Nanobody side chains against Type III secretion protein Y

A tryptophan stands out on the helical face of Type III secretion protein Y, the target here, amid hydrophobic side chains flanked by acidic patches.

Target sequence: MTEPLISPDKRDVLSVLAYLYIKFGYPHNAAELLVALDRLDSGSRWARHARCLALLRAGHCEEAVAEAGRILEHPLDDEGRFLMLQVRVKAYWKLGLRSEARACQRMVATLLTEVAVPGASRGRAV

Starting nanobody: EVQLVESGGGVVQPGGSLRLSCAASGFTFSSYWMSWVRQAPGKGPEWVSSITPSGGITYYADSVKGRFTISRDNSKNTLYLQMNSLRPEDTALYYCAREFIFGFAIYGKSSQGTLVTVSS

This is the structural model for those sequences.
């Protein structure tokens, strides 16, 4: 178990900055910030997961697939797994890798059957 | 297994107050942004509020700003929503959710929400 190198308040501020970078169209800045945040607070997996989205939004689709794949190789709750597979679906489509995208879509569909959530809340509830 | 259990809903008159609670287990609560999402009868889900992992920064939908307060107690793995000045349009099933990325929130598998009904 890793002790964080920054205070929870500073972690929160960096997380907000990463969010704002994504929201306002600066995903490359978000990706860089999230690498730093992951190193400073490695006990939290949030930054690593969020970086996958930032990479996808920045057009770094091959890296997004690879990073999401590494995350998926370790134990992960269904919600995290759903998110990482969704990143892969979108990245594979952008790369023109239709077979790989469809395989990920089938895995997502299996998760949706096993995750009992209101349908309208999935994926992009906000 | 991840579990989020909502409570505190009920029937209240317009102008009244309610405090919702969400008990979390099966994950490191203090590492996640948390959100409240609501679903009115016949409508799609509506984001209500979000809070940072430490609880220091909060966000609200325009429709609830100034009336609702999100908070968390990381020592108790509990998320709260204080709802004041309730209106009939606040009537909905309220869910707490982990916000994974930038407003992307997912409910727990067994979550049923807590019903809030505001009627005169």

All structures are computed, and changes in binding are judged from predicted interfaces rather than laboratory measurements. Numbering runs sequentially along each chain, without an antibody scheme.

At the start, binder T52 and S54 hydrogen-bond to target D12, W33 rests against target W46, and a loop spanning F100 to I106 covers the surface around target A50 and L83. Each design makes swaps in the reference, the best binder so far.

1. Q: What does W33S+F104D do? A: Predicted binding is weaker, and the start remains the reference. W33 covers target S15, V16 and W46, and F104 lies against target F82 and L83, whereas the variant cannot be placed reliably. Losing aromatic surface is a plausible cause, though neither swap is tested alone.

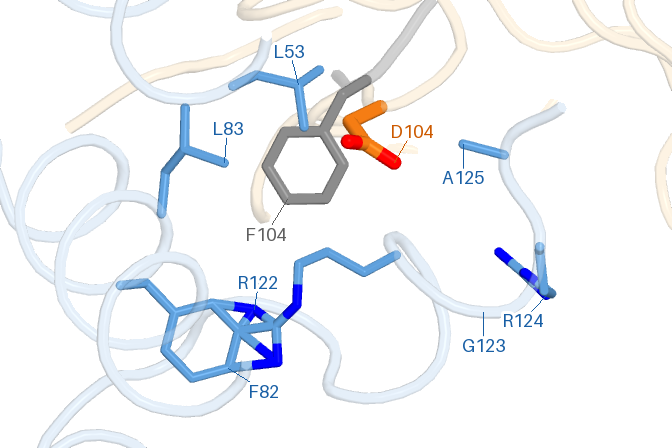
F104D near target F82 and L83, with the old side chain gray, the new one orange and target residues blue. Dashes in these pictures mark polar contacts in a single prediction; only those that persist from model to model count as bonds in the text.

2. Q: How does P53G+F100Y fare? A: The pair is expected to enhance affinity and is carried forward. Where proline only grazes the target, G53 makes a backbone hydrogen bond to target D12. Y100 keeps the packing against target E79, G80 and L83, trading a backbone bond to target W46 for a hydrogen bond to target H49. Binder W47, S50 and E99 also engage target R122 while a few other contacts disappear, so credit cannot be divided.

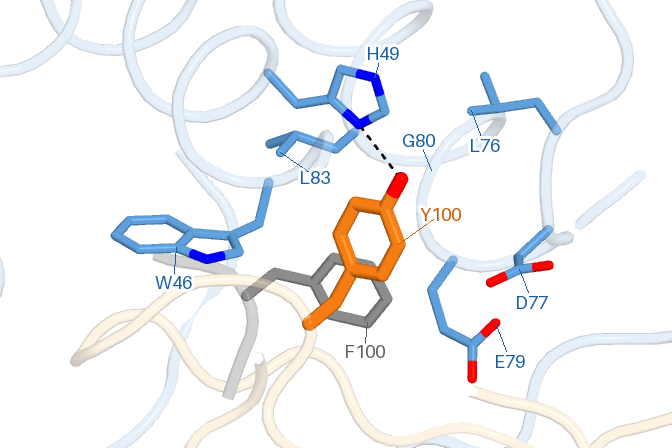
F100Y beside target W46, H49, E79, G80 and L83.

3. Q: What follows from G56S? A: Predicted binding is stronger, making this the reference. A backbone hydrogen bond to target D12 gives way to one from serine, whose small hydroxyl probably suits the carboxylate. Elsewhere, binder F102 gains contact with target I22, and binder S50 loses its bond to target R122.

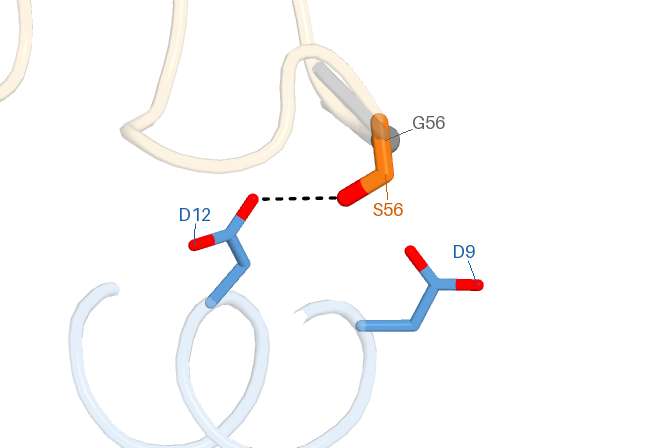
G56S with target D9 and D12.

4. Q: What about E99Y? A: It is expected to reduce affinity sharply, so E99 stays. In the reference, this glutamate only brushes target W46, and with tyrosine the binding geometry becomes uncertain. That slight contact explains little, although the salt bridge to target R122 in design 2 suggests that charge may matter.

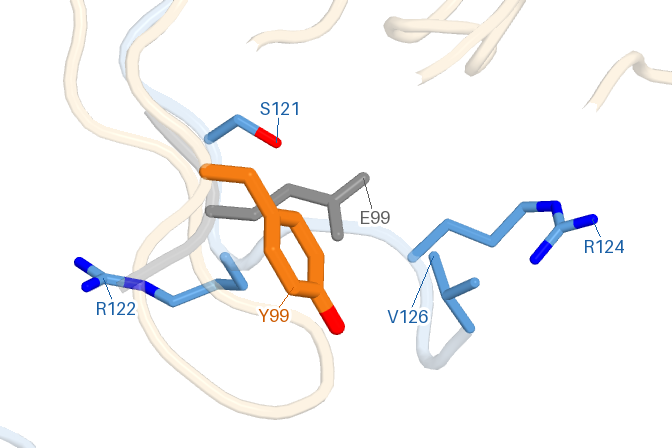
E99Y near target S121, R122, R124 and V126.

5. Q: How does S56T+F104P+Y107W compare? A: Predicted binding is much weaker, and the reference holds. Beforehand, S56 bonds to target D12, F104 touches target F82, and Y107 has no consistent partner. Afterwards, no dependable arrangement emerges. Proline might distort the loop, but any of the three swaps could be responsible.

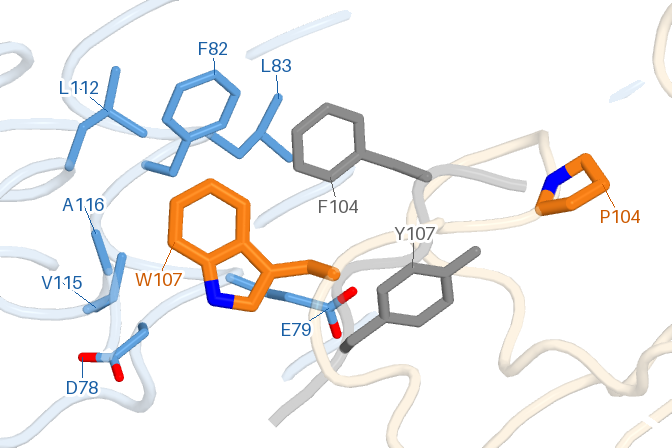
Y107W and F104P alongside target E79, F82, L83 and V115.

6. Q: What happens with Y59M? A: The swap is expected to enhance affinity and joins the reference. Tyrosine scarcely reaches target V16, and methionine makes no lasting target contact, so the contacts leave the gain unexplained.

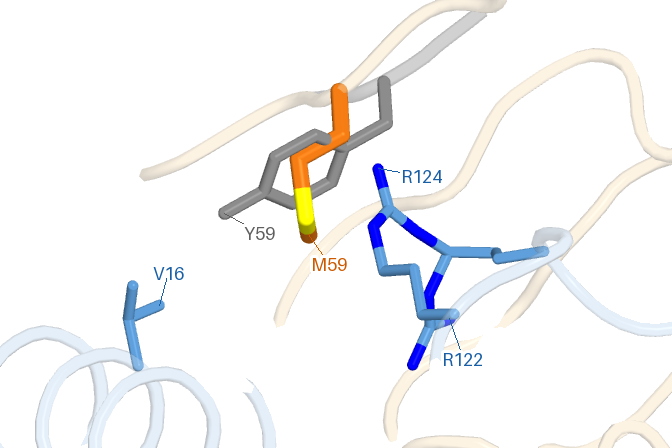
Y59M with target V16, R122 and R124.

7. Q: What is the effect of Y100F? A: Predicted binding is essentially unchanged, and Y100 is retained. Phenylalanine gives up both the hydrogen bond and the packing with target H49 but still lies against target E79, G80 and L83. The hydroxyl therefore seems dispensable here.

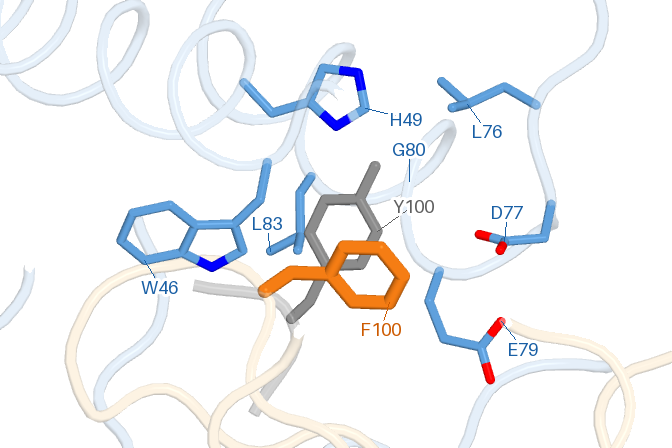
Y100F among target H49, E79, G80 and L83.

8. Q: Where does T52K lead? A: Predicted binding is far weaker, so threonine stays. T52 both nestles against target D12 and hydrogen-bonds to it, while the lysine variant finds no convincing placement. Although its charge complements aspartate, lysine is probably too long for this close approach.

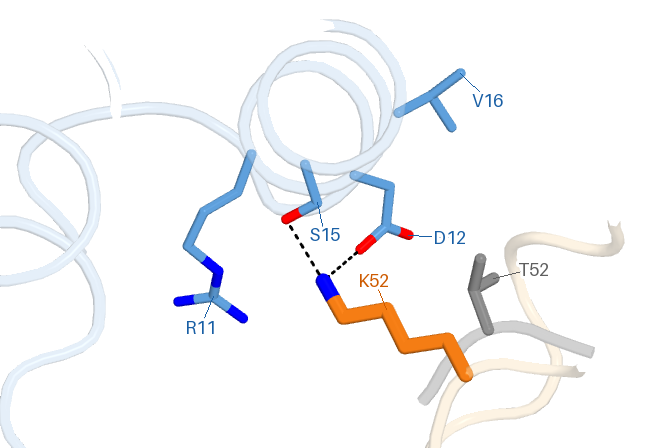
T52K beside target R11, D12, S15 and V16.

9. Q: What does G55A change? A: It is expected to reduce affinity and is dropped. Both residues merely skim target D12, so contacts offer no explanation. The turn may need a backbone shape that glycine adopts more easily.

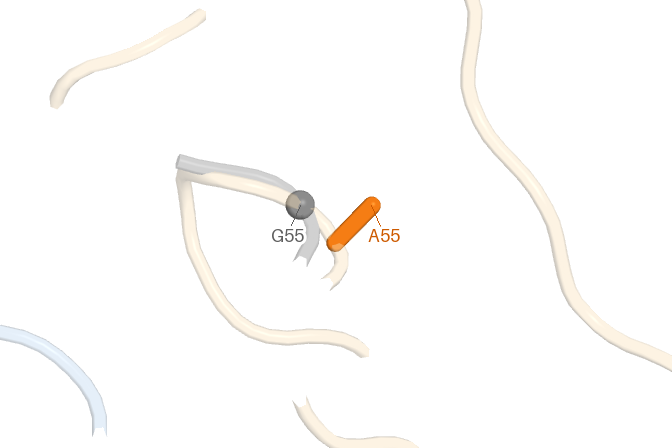
G55A, with no target residue close enough to draw.

10. Q: How does S54E+G103Y turn out? A: Much weaker binding is predicted, and neither swap is kept. E54 forms a salt bridge with target R11 but sacrifices serine's side-chain hydrogen bonds to target D9 and D12. Position 103 goes from grazing target R122 to grazing target L53 and R57. The binder shifts, adding contacts from its G55 and S56 to target D12. Glutamate near two aspartates, or bulk replacing glycine, may outweigh those additions.

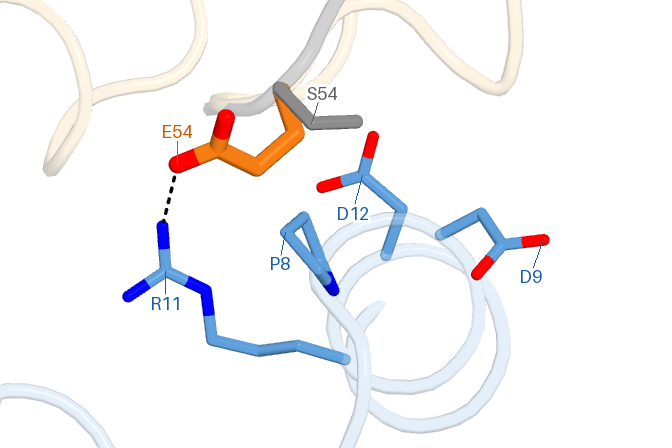
S54E with target P8, D9, R11 and D12.

11. Q: And S56K? A: Predicted binding is weaker, leaving serine in place. Lysine exchanges the hydrogen bond to target D12 for packing and a salt bridge with target D9. Binder S54 loses its own bond to that aspartate, and binder W33 loses contact with target Y19. The new charge pair apparently fails to compensate.

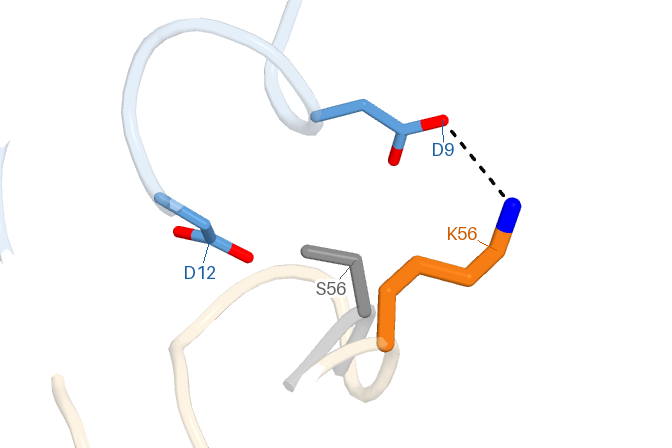
S56K next to target D9 and D12.

12. Q: What comes of W33F? A: This design is expected to reduce affinity and is set aside. Tryptophan spans target S15, V16 and Y19, whereas phenylalanine meets target D12 and S15. The binder moves, and its S30 and S56 lose hydrogen bonds. The larger ring probably helps seat it along the helix.

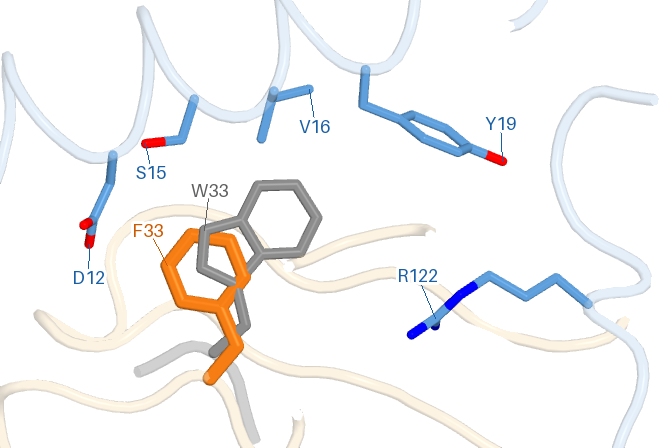
W33F near target D12, S15, V16 and Y19.

13. Q: What does S54A+Y100D+F102P do? A: Predicted binding is stronger, and all three enter the reference. A54 loses serine's side-chain bonds but keeps contact with target P8 and the backbone bond to target D12. D100 touches only target E79, and P102 retains target Y19 and W46 while releasing target A18 and A50. As the binder resettles, its G53 and G55 gain backbone bonds to target D12, and its S56 bonds to target D9. This may offset the losses, which include binder R98's salt bridge to target E79, but no single swap can be credited.

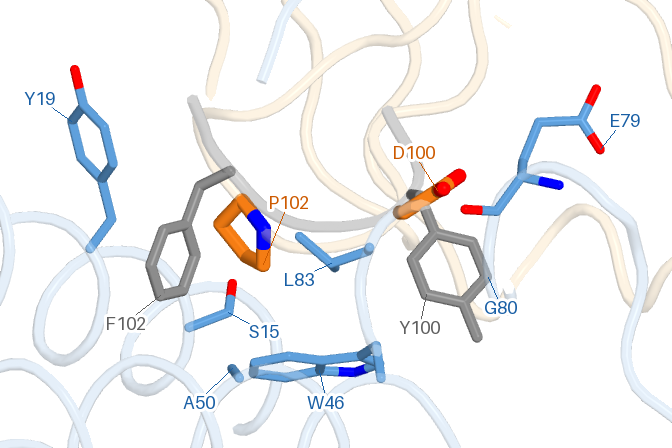
F102P and Y100D among target Y19, W46, A50, E79 and L83.

14. Q: How does T52S+R98S+I101L fare? A: The combination is expected to reduce affinity greatly and is discarded. In the reference, T52 bonds to target D12, R98 pairs with target D77, and I101 fits against target H49, A50, L53 and L83. The variant's position is too uncertain to assign contacts, and which swap does the damage is unresolved.

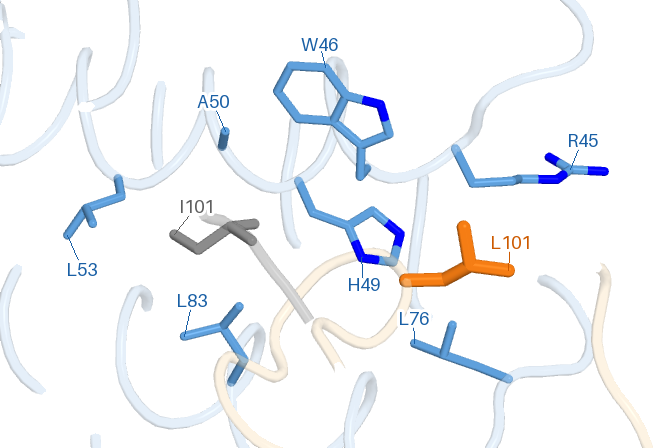
I101L, laid onto the earlier design's pose, near target H49, A50, L53 and L83.

15. Q: What happens with D100Y? A: Stronger binding is predicted, and this becomes the reference. Where aspartate touches only target E79, tyrosine also covers target H49, G80 and L83 and hydrogen-bonds to the histidine. Binder R98 regains its salt bridge to target E79. A ring likely suits this acidic neighbourhood better than another negative charge, suggesting that design 13 advances despite Y100D.

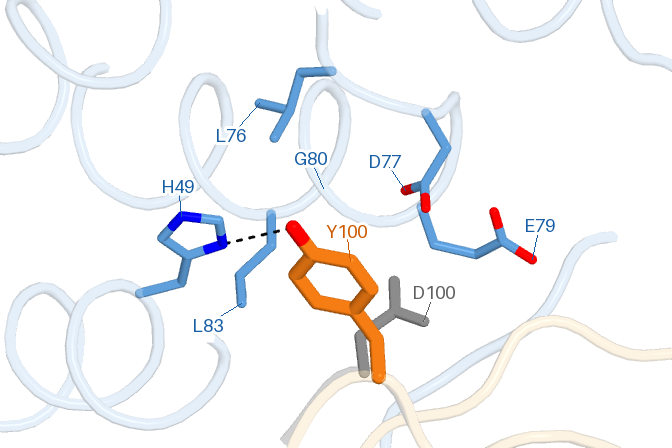
D100Y beside target H49, D77, E79, G80 and L83.

16. Q: What about I106T? A: Predicted binding stays about level, and the reference keeps isoleucine. Threonine holds on to target E79 but loses target G123, while binder W47, Y107 and K109 shed some packing. These contacts appear to contribute little.

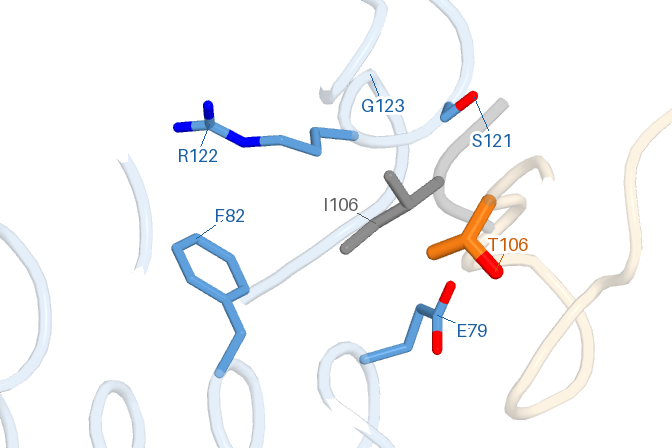
I106T with target E79, F82 and G123.

17. Q: How does G55N compare? A: Predicted binding is far weaker, so glycine remains. Asparagine preserves the backbone bond to target D12 and adds a bond to the backbone of target D9, but binder Y32, W47 and Y107 lose packing. As with alanine, a side chain here may strain the turn.

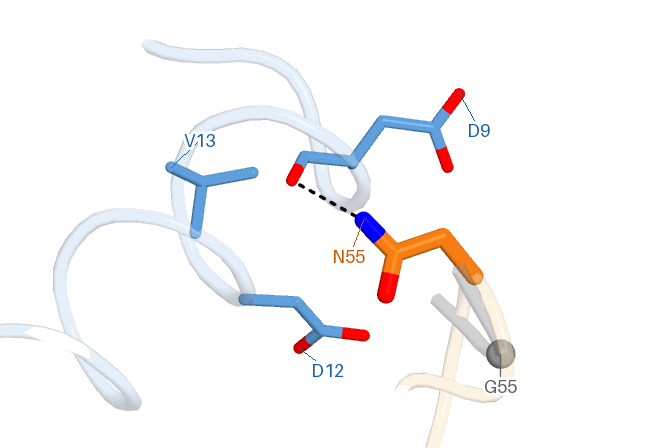
G55N near target D9, D12 and V13.

18. Q: What follows from G53R? A: It is expected to reduce affinity and is not adopted. Arginine keeps the backbone bond to target D12 and forms a salt bridge with target D41, but presses against positively charged target R11. The binder shifts, and its S31 loses a backbone bond to target W46. Repulsion and displacement plausibly cost more than the bridge returns.

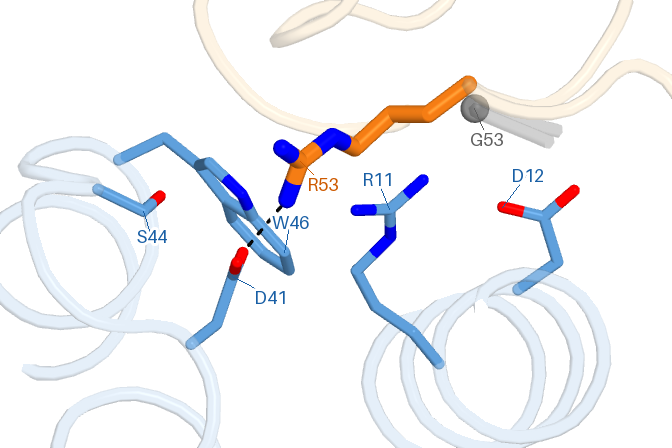
G53R among target R11, D12, D41, S44 and W46.

The best overall is design 15, which differs from the start by P53G+S54A+G56S+Y59M+F100Y+F102P. Its predicted binding is far stronger than the start's, and its interface is modelled with confidence.

Final nanobody: EVQLVESGGGVVQPGGSLRLSCAASGFTFSSYWMSWVRQAPGKGPEWVSSITGAGSITMYADSVKGRFTISRDNSKNTLYLQMNSLRPEDTALYYCAREYIPGFAIYGKSSQGTLVTVSS

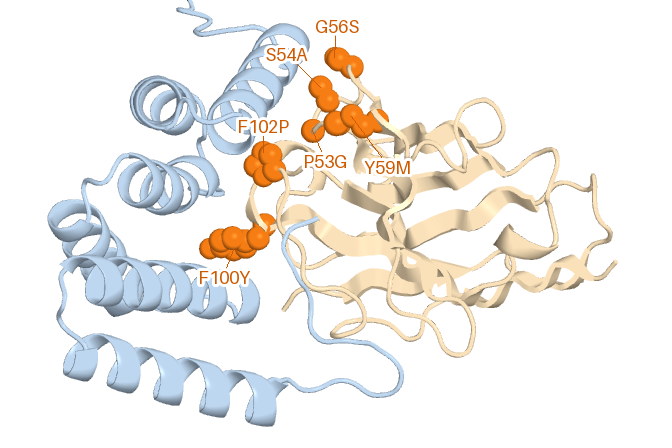
The whole final complex, with the target pale blue, the binder pale orange and side chains that differ from the start as orange spheres.

The predictions favor a compact binder turn around target D9 and D12: threonine at 52, glycines at 53 and 55, and small residues such as A54 and S56, with backbone and hydroxyl groups supplying hydrogen bonds. They also favor tryptophan at 33 across target S15, V16 and Y19, and an aromatic ring at 100 over target E79, G80 and L83. Binder I101, P102 and F104 cover the hydrophobic surface, and R98 pairs with target D77 and E79, though these four are changed only in combinations. Methionine is preferred to tyrosine at binder position 59 for unclear reasons, and 106 accepts isoleucine or threonine.

The predictions argue against a side chain at binder position 55, a smaller residue at 33, tyrosine at 99 and aspartate at 100. They also discourage long, charged side chains in the binder's 52 to 56 turn, even where these offer a new salt bridge.